The target was the transcriptional regulator CtsR from Staphylococcus aureus.

Target sequence: MHNMSDIIEQYIKRLFEESNEDVVEIQRANIAQRFDCVPSQLNYVIKTRFTNEHGYEIESKRGGGGYIRITKIENKDATGYINHLLQLIGPSISQQQAYYIIDGLLDKMLINEREAKMIQAVIDRETLSMDMVSRDIIRANILKRLLPVINYY

Starting minibinder sequence: SKDEQKERLEEKKLPAQPAFFNSFPERKAAYRAQGLSNEEALETIEEDFDALEKAYDELEAAL

The two are predicted to dock like this:
């Protein structure tokens, strides 16, 4: 069915929906107790599914009784989110950061799974088979051209 | 180059974490079958994850 990371992600997203607020605070101990999971799994979910590319900012305090504060940014409509992504993309972008952007677009239903796969294939390191500096620059340029099209059409 | 080697290592590290957590139910069941309590199994799984991350940190440092 769903793995535990998916379950934790959906729980956090549900907290946003039910509160109708842009900020959620999560006690690490509450998640561990609720899902019978380890702290590292929560940290992994936050680091990979609630990134700036997905439209979130993370503030955390260390310690077992600490909290994670997740803030939605530029998530109210597609135009705001696309503009946020355009500001995140600098003159170059790594493959991992680009994949987070594509995943965020898919998560917000701005692209479908087929479109996500096509974009990933175009910007992949093996497609852009050149030195790392050059391919990261070209990757950024491709995404900067793609994002306005997604929003406009 | 060292930059490309670091990028390739990071790309291997990131998929290893979801593979580890996808196997969480099996890992927990195996420890429970060995006689560990629920809390002991969870603590051991956390130690196993820490060891995985340490192994990747050591590989990165060797670059």
């Amino acid at each position: 069915m769903h793995n535990m990371s998916d379950i934790i992600e959906q729980y956090i997203k549900r907290l946003f929906e039910e509160s109708n607020e842009d900020v959620v605070e999560i006690q690490r101990a509450n998640i561990a107790q609720r899902f019978d999971c380890v702290p590292s799994q929560l940290n992994y979910v936050i680091k990979t599914r609630f990134t700036n590319e997905h439209g979130y900012e993370i503030e955390s305090k260390r310690g077992g009784g600490g909290y994670i504060r997740i803030t939605k940014i530029e998530n109210k409509d597609a135009t705001g989110y696309i503009n946020h992504l355009l500001q995140l993309i600098g003159p170059s972008i790594s493959q991992q950061q680009a994949y987070y952007i594509i995943d965020g677009l898919l998560d917000k239903m701005l692209i479908n799974e087929r479109e996500a796969k096509m974009i990933q294939a175009v910007i992949d390191r093996e497609t852009l088979s050149m030195d790392m500096v050059s391919r990261d620059i070209i990757r950024a340029n491709i995404l900067k051209r793609l994002l306005p099209v997604i929003n406009y059409y | 180059s060292k930059d490309e080697q670091k990028e390739r290592l990071e790309e291997k590290k990131l998929p290893a974490q979801p593979a580890f957590f996808n196997s969480f139910p099996e890992r927990k069941a195996a420890y429970r079958a060995q006689g560990l309590s629920n809390e002991e199994a969870l603590e051991t799984i956390e130690e196993d994850f820490d060891a995985l991350e340490k192994a990747y940190d050591e590989l990165e440092a060797a670059l």

Every structure and binding outcome described here is a computed prediction, not a measurement.

Trial 1 introduced F24L+E46Q, in the binder's first and second helices respectively. The starting design had no reliable placement on the target, so neither old residue had assignable contacts. Predicted affinity was higher, and the variant became the running best. L24 and Q46 both lay against target V38, and Q46 hydrogen-bonded to the backbone and side chain of target S40. An amide can donate hydrogen bonds where a carboxylate cannot, which may suit this site, although neither substitution was tested alone.

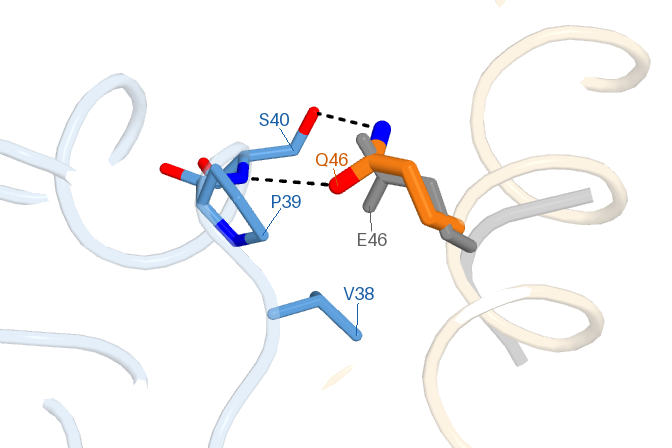
E46Q beside target V38, P39 and S40, with the old side chain in gray, the new one in orange and target residues in blue. Each close-up shows one of several predicted models, with close polar atoms joined by dashes; the text follows the consensus of the predictions, so the two can differ.

Trial 2 made L42G+F49L in helix 2, where L42 had rested against target D36 and V38, and F49 against target S40. The variant ranked far worse than the running best and could not be placed reliably. Both substitutions removed nonpolar bulk from the interface, and glycine may also have destabilized the helix.

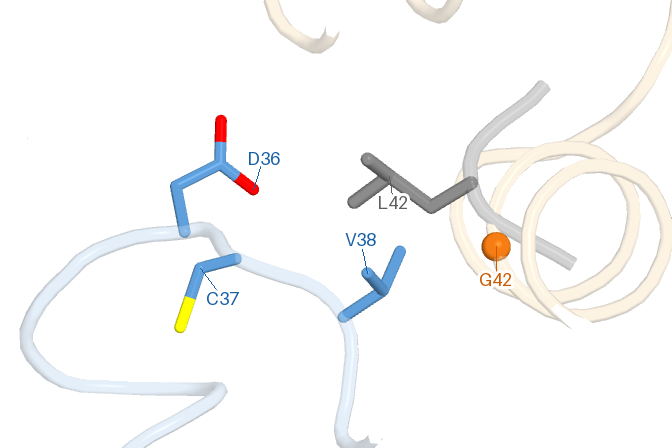
L42G with target D36, C37 and V38.

In trial 3, E7L+Q46N replaced a helix 1 glutamate that formed salt bridges with target R125 and R135, along with the glutamine bonded to target S40. Predicted affinity was far lower, and no dependable binding mode emerged. Leucine cannot pair with arginine's charge, and asparagine may be too short to reach the serine; either change could account for the loss.

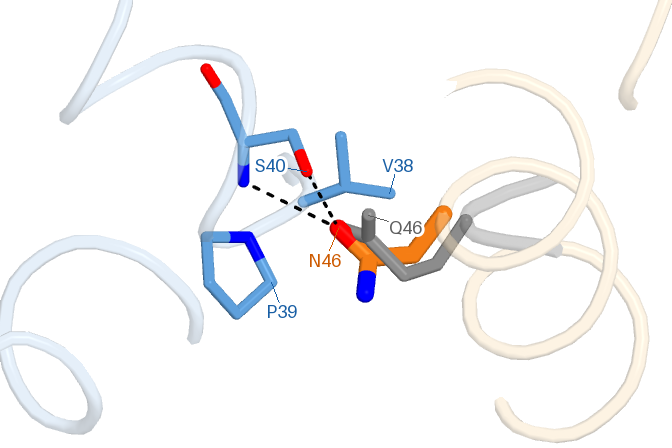
Q46N near target V38, P39 and S40.

Trial 4 tested E4K+E11Q in helix 1. E4 had contacted target M132 and formed a salt bridge with target R135, while E11 had paired with target R125. The ranking was essentially unchanged, and the running best was retained. K4 made no lasting contact, and Q11 only grazed target R125. Binder E7 shifted its packing from target R125 to M132, and binder L24 left target V38. The salt bridges of E4 and E11 thus seemed dispensable, perhaps because E7 remained.

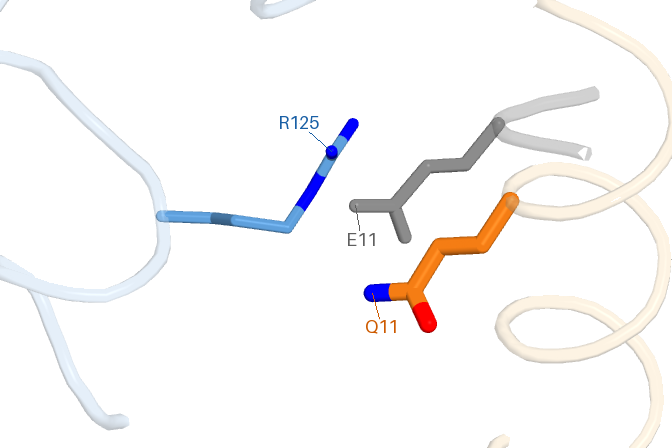
E11Q with target R125.

Trial 5 combined E4D+L42S+Q46D, altering the residues that met target M132 and R135, D36 and V38, and V38 and S40, respectively. This design ranked far worse, with its position on the target unresolved. Shorter, more polar side chains at binder positions 42 and 46 would probably cover the target's valine poorly.

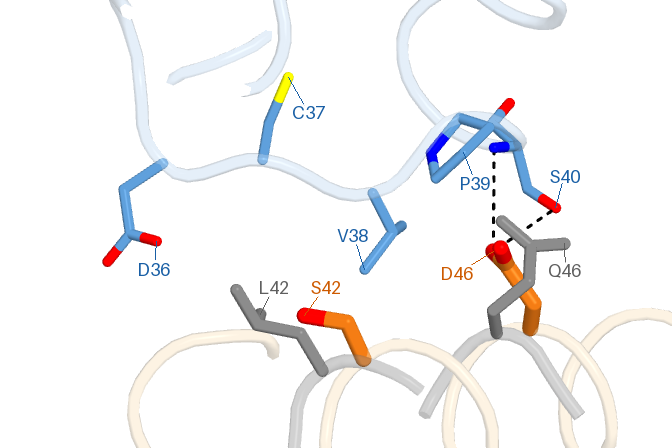
Q46D and L42S along target residues D36 to S40.

Trial 6 applied E4D+L24M+Q46D. In the running best, E4 paired with target R135, L24 touched target V38, and Q46 bonded to target S40. The result was lower predicted affinity, without a trustworthy model of the complex. Aspartate at position 46 lacks glutamine's reach and its hydrogen-bond donor, a plausible cause that was not isolated.

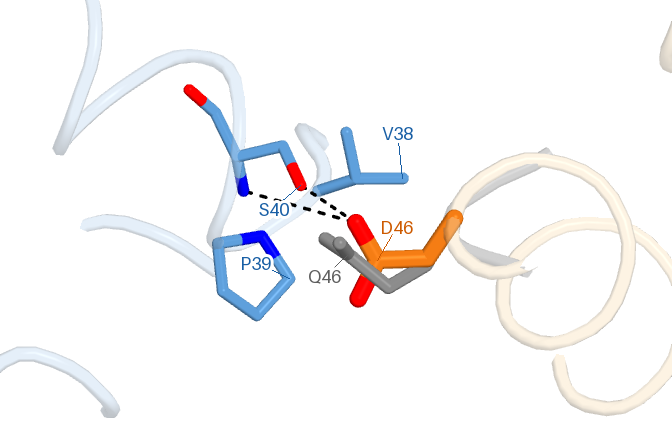
Q46D beside target V38, P39 and S40.

In trial 7, P18F+F21I changed two helix 1 residues that lay against target Y44, with F21 also covering target S40 and Q41. Predicted affinity was far lower than for the running best, and new contacts could not be assigned. The branched isoleucine may have failed to replace a broad aromatic face, or phenylalanine may have been too bulky at position 18.

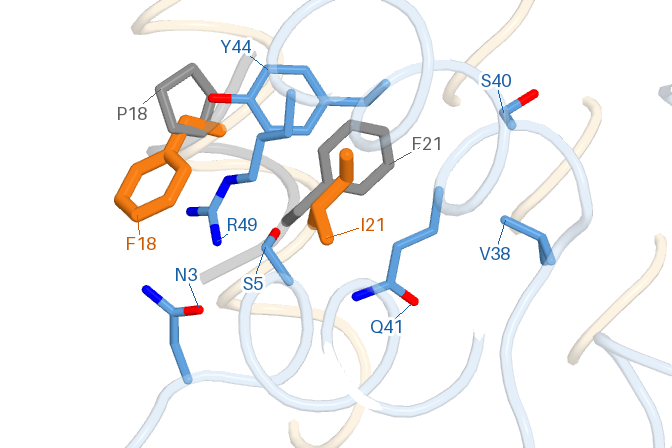
F21I and P18F among target residues including N3, S40, Q41 and Y44.

Trial 8 introduced E4I+P18W+K28H into helix 1, where E4 had met target M132 and R135, P18 had touched target Y44, and K28 had formed a salt bridge with target D36. It ranked worse. I4 and H28 held no persistent contacts, and W18 only brushed target N3 and Y44. New hydrogen bonds joined binder E11 to target Q95 and binder N22 to target N3, but binder L24 lost target V38 and binder N38 lost its bond to target D36. A looser hold on that aspartate and a poor fit for tryptophan may both have contributed.

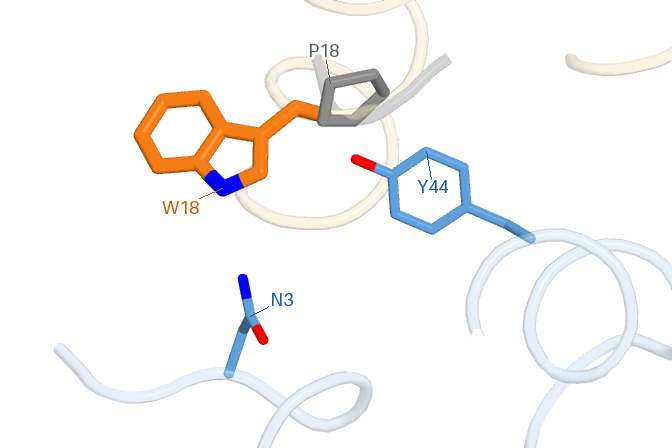
P18W with target N3 and Y44.

Trial 9 made only E4D+Q46D, shortening the side chains that reached target M132 and R135 and target V38 and S40. Predicted affinity was lower, and the binding mode was uncertain. The pair was therefore unfavorable even without the L24M of trial 6. Trial 5 differed only by L42S and lost more, suggesting that L42 mattered in its own right.

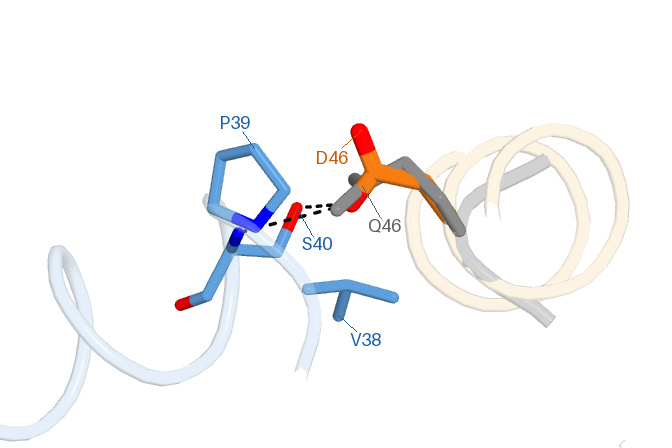
Q46D and the target segment V38, P39 and S40.

Trial 10 tested F21N+L42Y. F21 had covered target S40, Q41 and Y44, and L42 had adjoined target D36 and V38. A far worse ranking followed, with no credible placement of the binder. Asparagine probably gave up the ring's packing, while tyrosine may have been too large for the leucine's site.

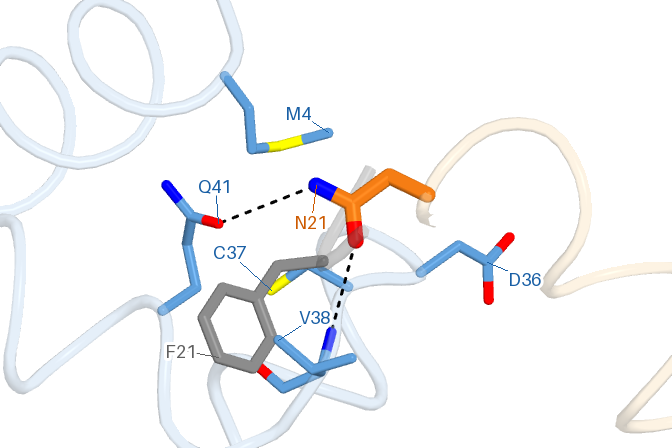
F21N, with the old binder superimposed on the new pose, near target M4, D36, C37, V38 and Q41.

In trial 11, E4Y+N22Y replaced the glutamate beside target M132 and R135 and a helix 1 asparagine in slight contact with target N3. The variant ranked worse, and its interface could not be defined. Because E4 had been replaced without evident cost in trial 4, the added aromatic bulk seemed a likelier cause than the lost charge.

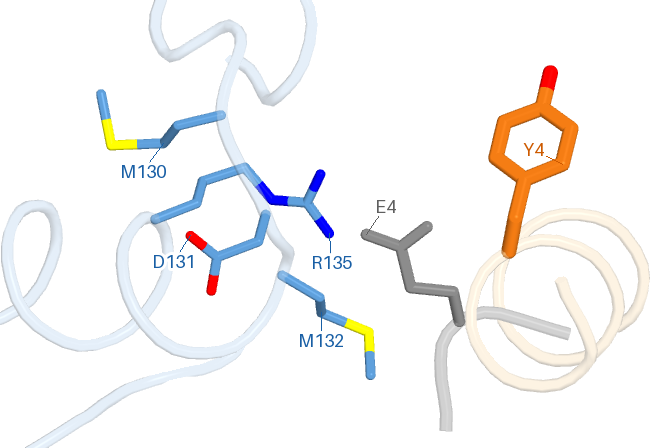
E4Y with target M130, D131, M132 and R135.

Trial 12 made R8E+P18D in helix 1 of the running best, still the design from trial 1. R8 had sat close to the like-charged target R125, and P18 against target Y44. Predicted affinity was far higher, and both substitutions were carried forward. D18 kept the packing against target Y44 and added a hydrogen bond to it, whereas E8 made no stable contact. Binder E7 gained contact with target M132, and binder L24 lost target V38. Relief of charge repulsion and the new hydrogen bond were both plausible contributors, but their shares could not be separated.

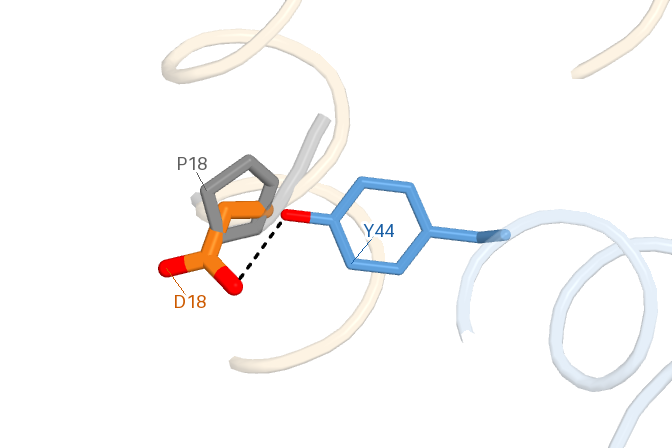
P18D beside target Y44.

Trial 13 introduced N38S+D50F in helix 2, where N38 had hydrogen-bonded to target D36 and D50 had only skimmed target S40. Predicted affinity stayed about level, and neither substitution was kept. S38 and F50 made marginal contact with those same partners. Binder E7 lost its salt bridge to target R135 but bonded to the backbone of target Q95, the backbone of binder L14 bonded to target Y44, and binder F21 reached target V38. These gains and losses may have offset one another.

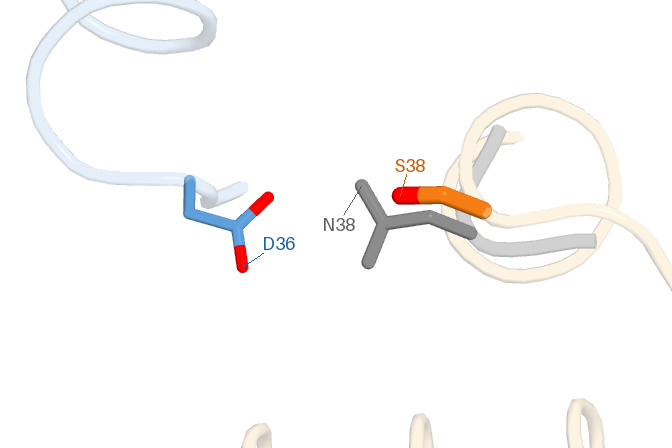
N38S with target D36.

Trial 14 combined E11D+I45V+Q46V. E11 had paired with target R125, both I45 and Q46 had lain against target V38, and Q46 had bonded to target S40. The design ranked far worse and lacked a well-defined binding mode. All three side chains became shorter, and valine could not reproduce glutamine's hydrogen bonds, a likely factor given the other losses involving position 46.

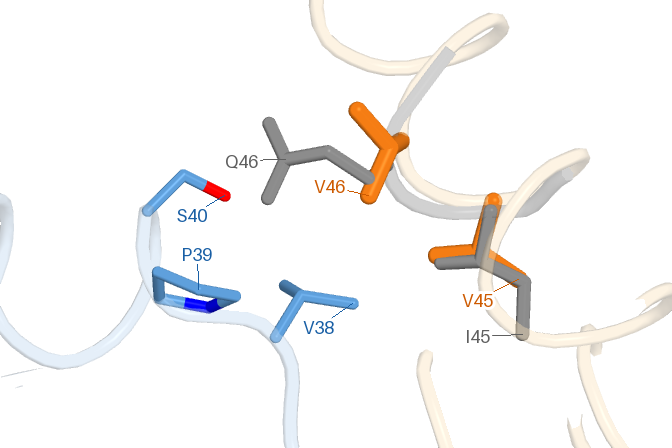
Q46V and I45V near target V38, P39 and S40.

Trial 15 applied K13E+P15A+S23A to helix 1 residues that had no sustained contact with the target. This variant ranked better and became the running best. The new residues made no sustained contact either, so direct interactions did not explain the gain. Alanine favors a helix more than proline or serine does and may have steadied the fold, while K13E may have acted through overall charge.

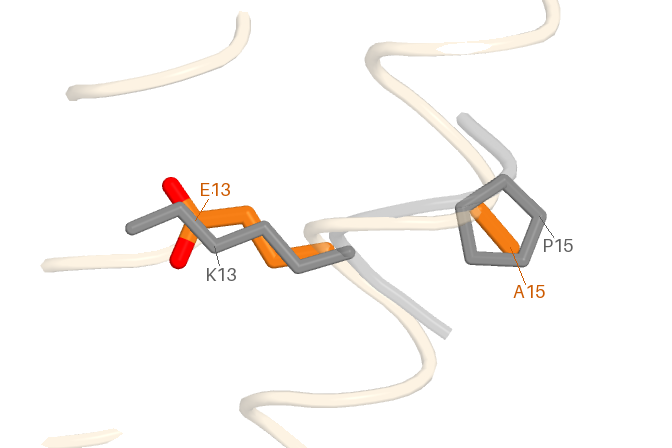
K13E and P15A, with no target residue near enough to be drawn.

The best design overall came from trial 15. It carried R8E+K13E+P15A+P18D+S23A+F24L+E46Q, accumulated in trials 1, 12 and 15, ranked far better than the start, and had a confidently predicted interface.

Final sequence: SKDEQKEELEEKELAAQDAFFNALPERKAAYRAQGLSNEEALETIQEDFDALEKAYDELEAAL

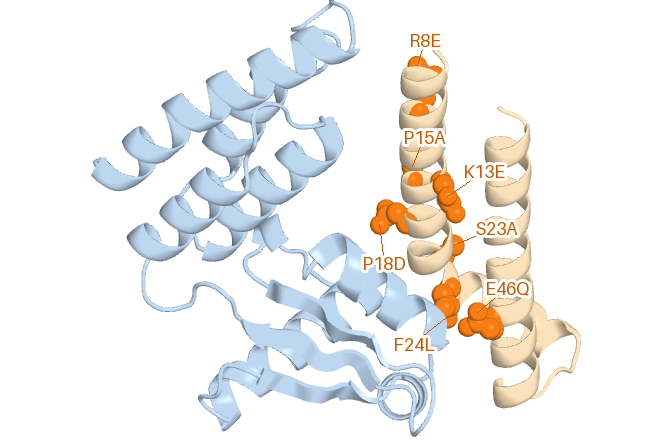
The whole final complex, with the target in pale blue, the binder in pale orange and side chains that differ from the start as orange spheres.

The predictions favor a binder that covers the target's D36 to Y44 stretch with well-fitted nonpolar side chains and specific hydrogen bonds. On helix 2, this means aliphatic L42 and I45 around target V38, aromatic F49 against target S40, and the long amide of Q46 bonding to that serine. On helix 1, it means aromatic F21 across target S40, Q41 and Y44, and a small hydrogen-bond acceptor, D18, at the tyrosine. Binder K28 and N38 supply a positive charge and a hydrogen bond to target D36. In the final model, binder L14 also meets target Q96, Q17 meets target Y44 and K47, and N22 meets target N3.

Near target R125 and R135, the predictions favor an acidic face with E7 at its center and no arginine at binder position 8, although E4 and E11 tolerated one joint replacement. Helix-favoring residues away from the interface may also help. Since substitutions always came in groups, these preferences are inferences, but they argue against shortening Q46, shrinking or enlarging L42, removing the ring of F21, or placing a bulky aromatic residue at binder position 18.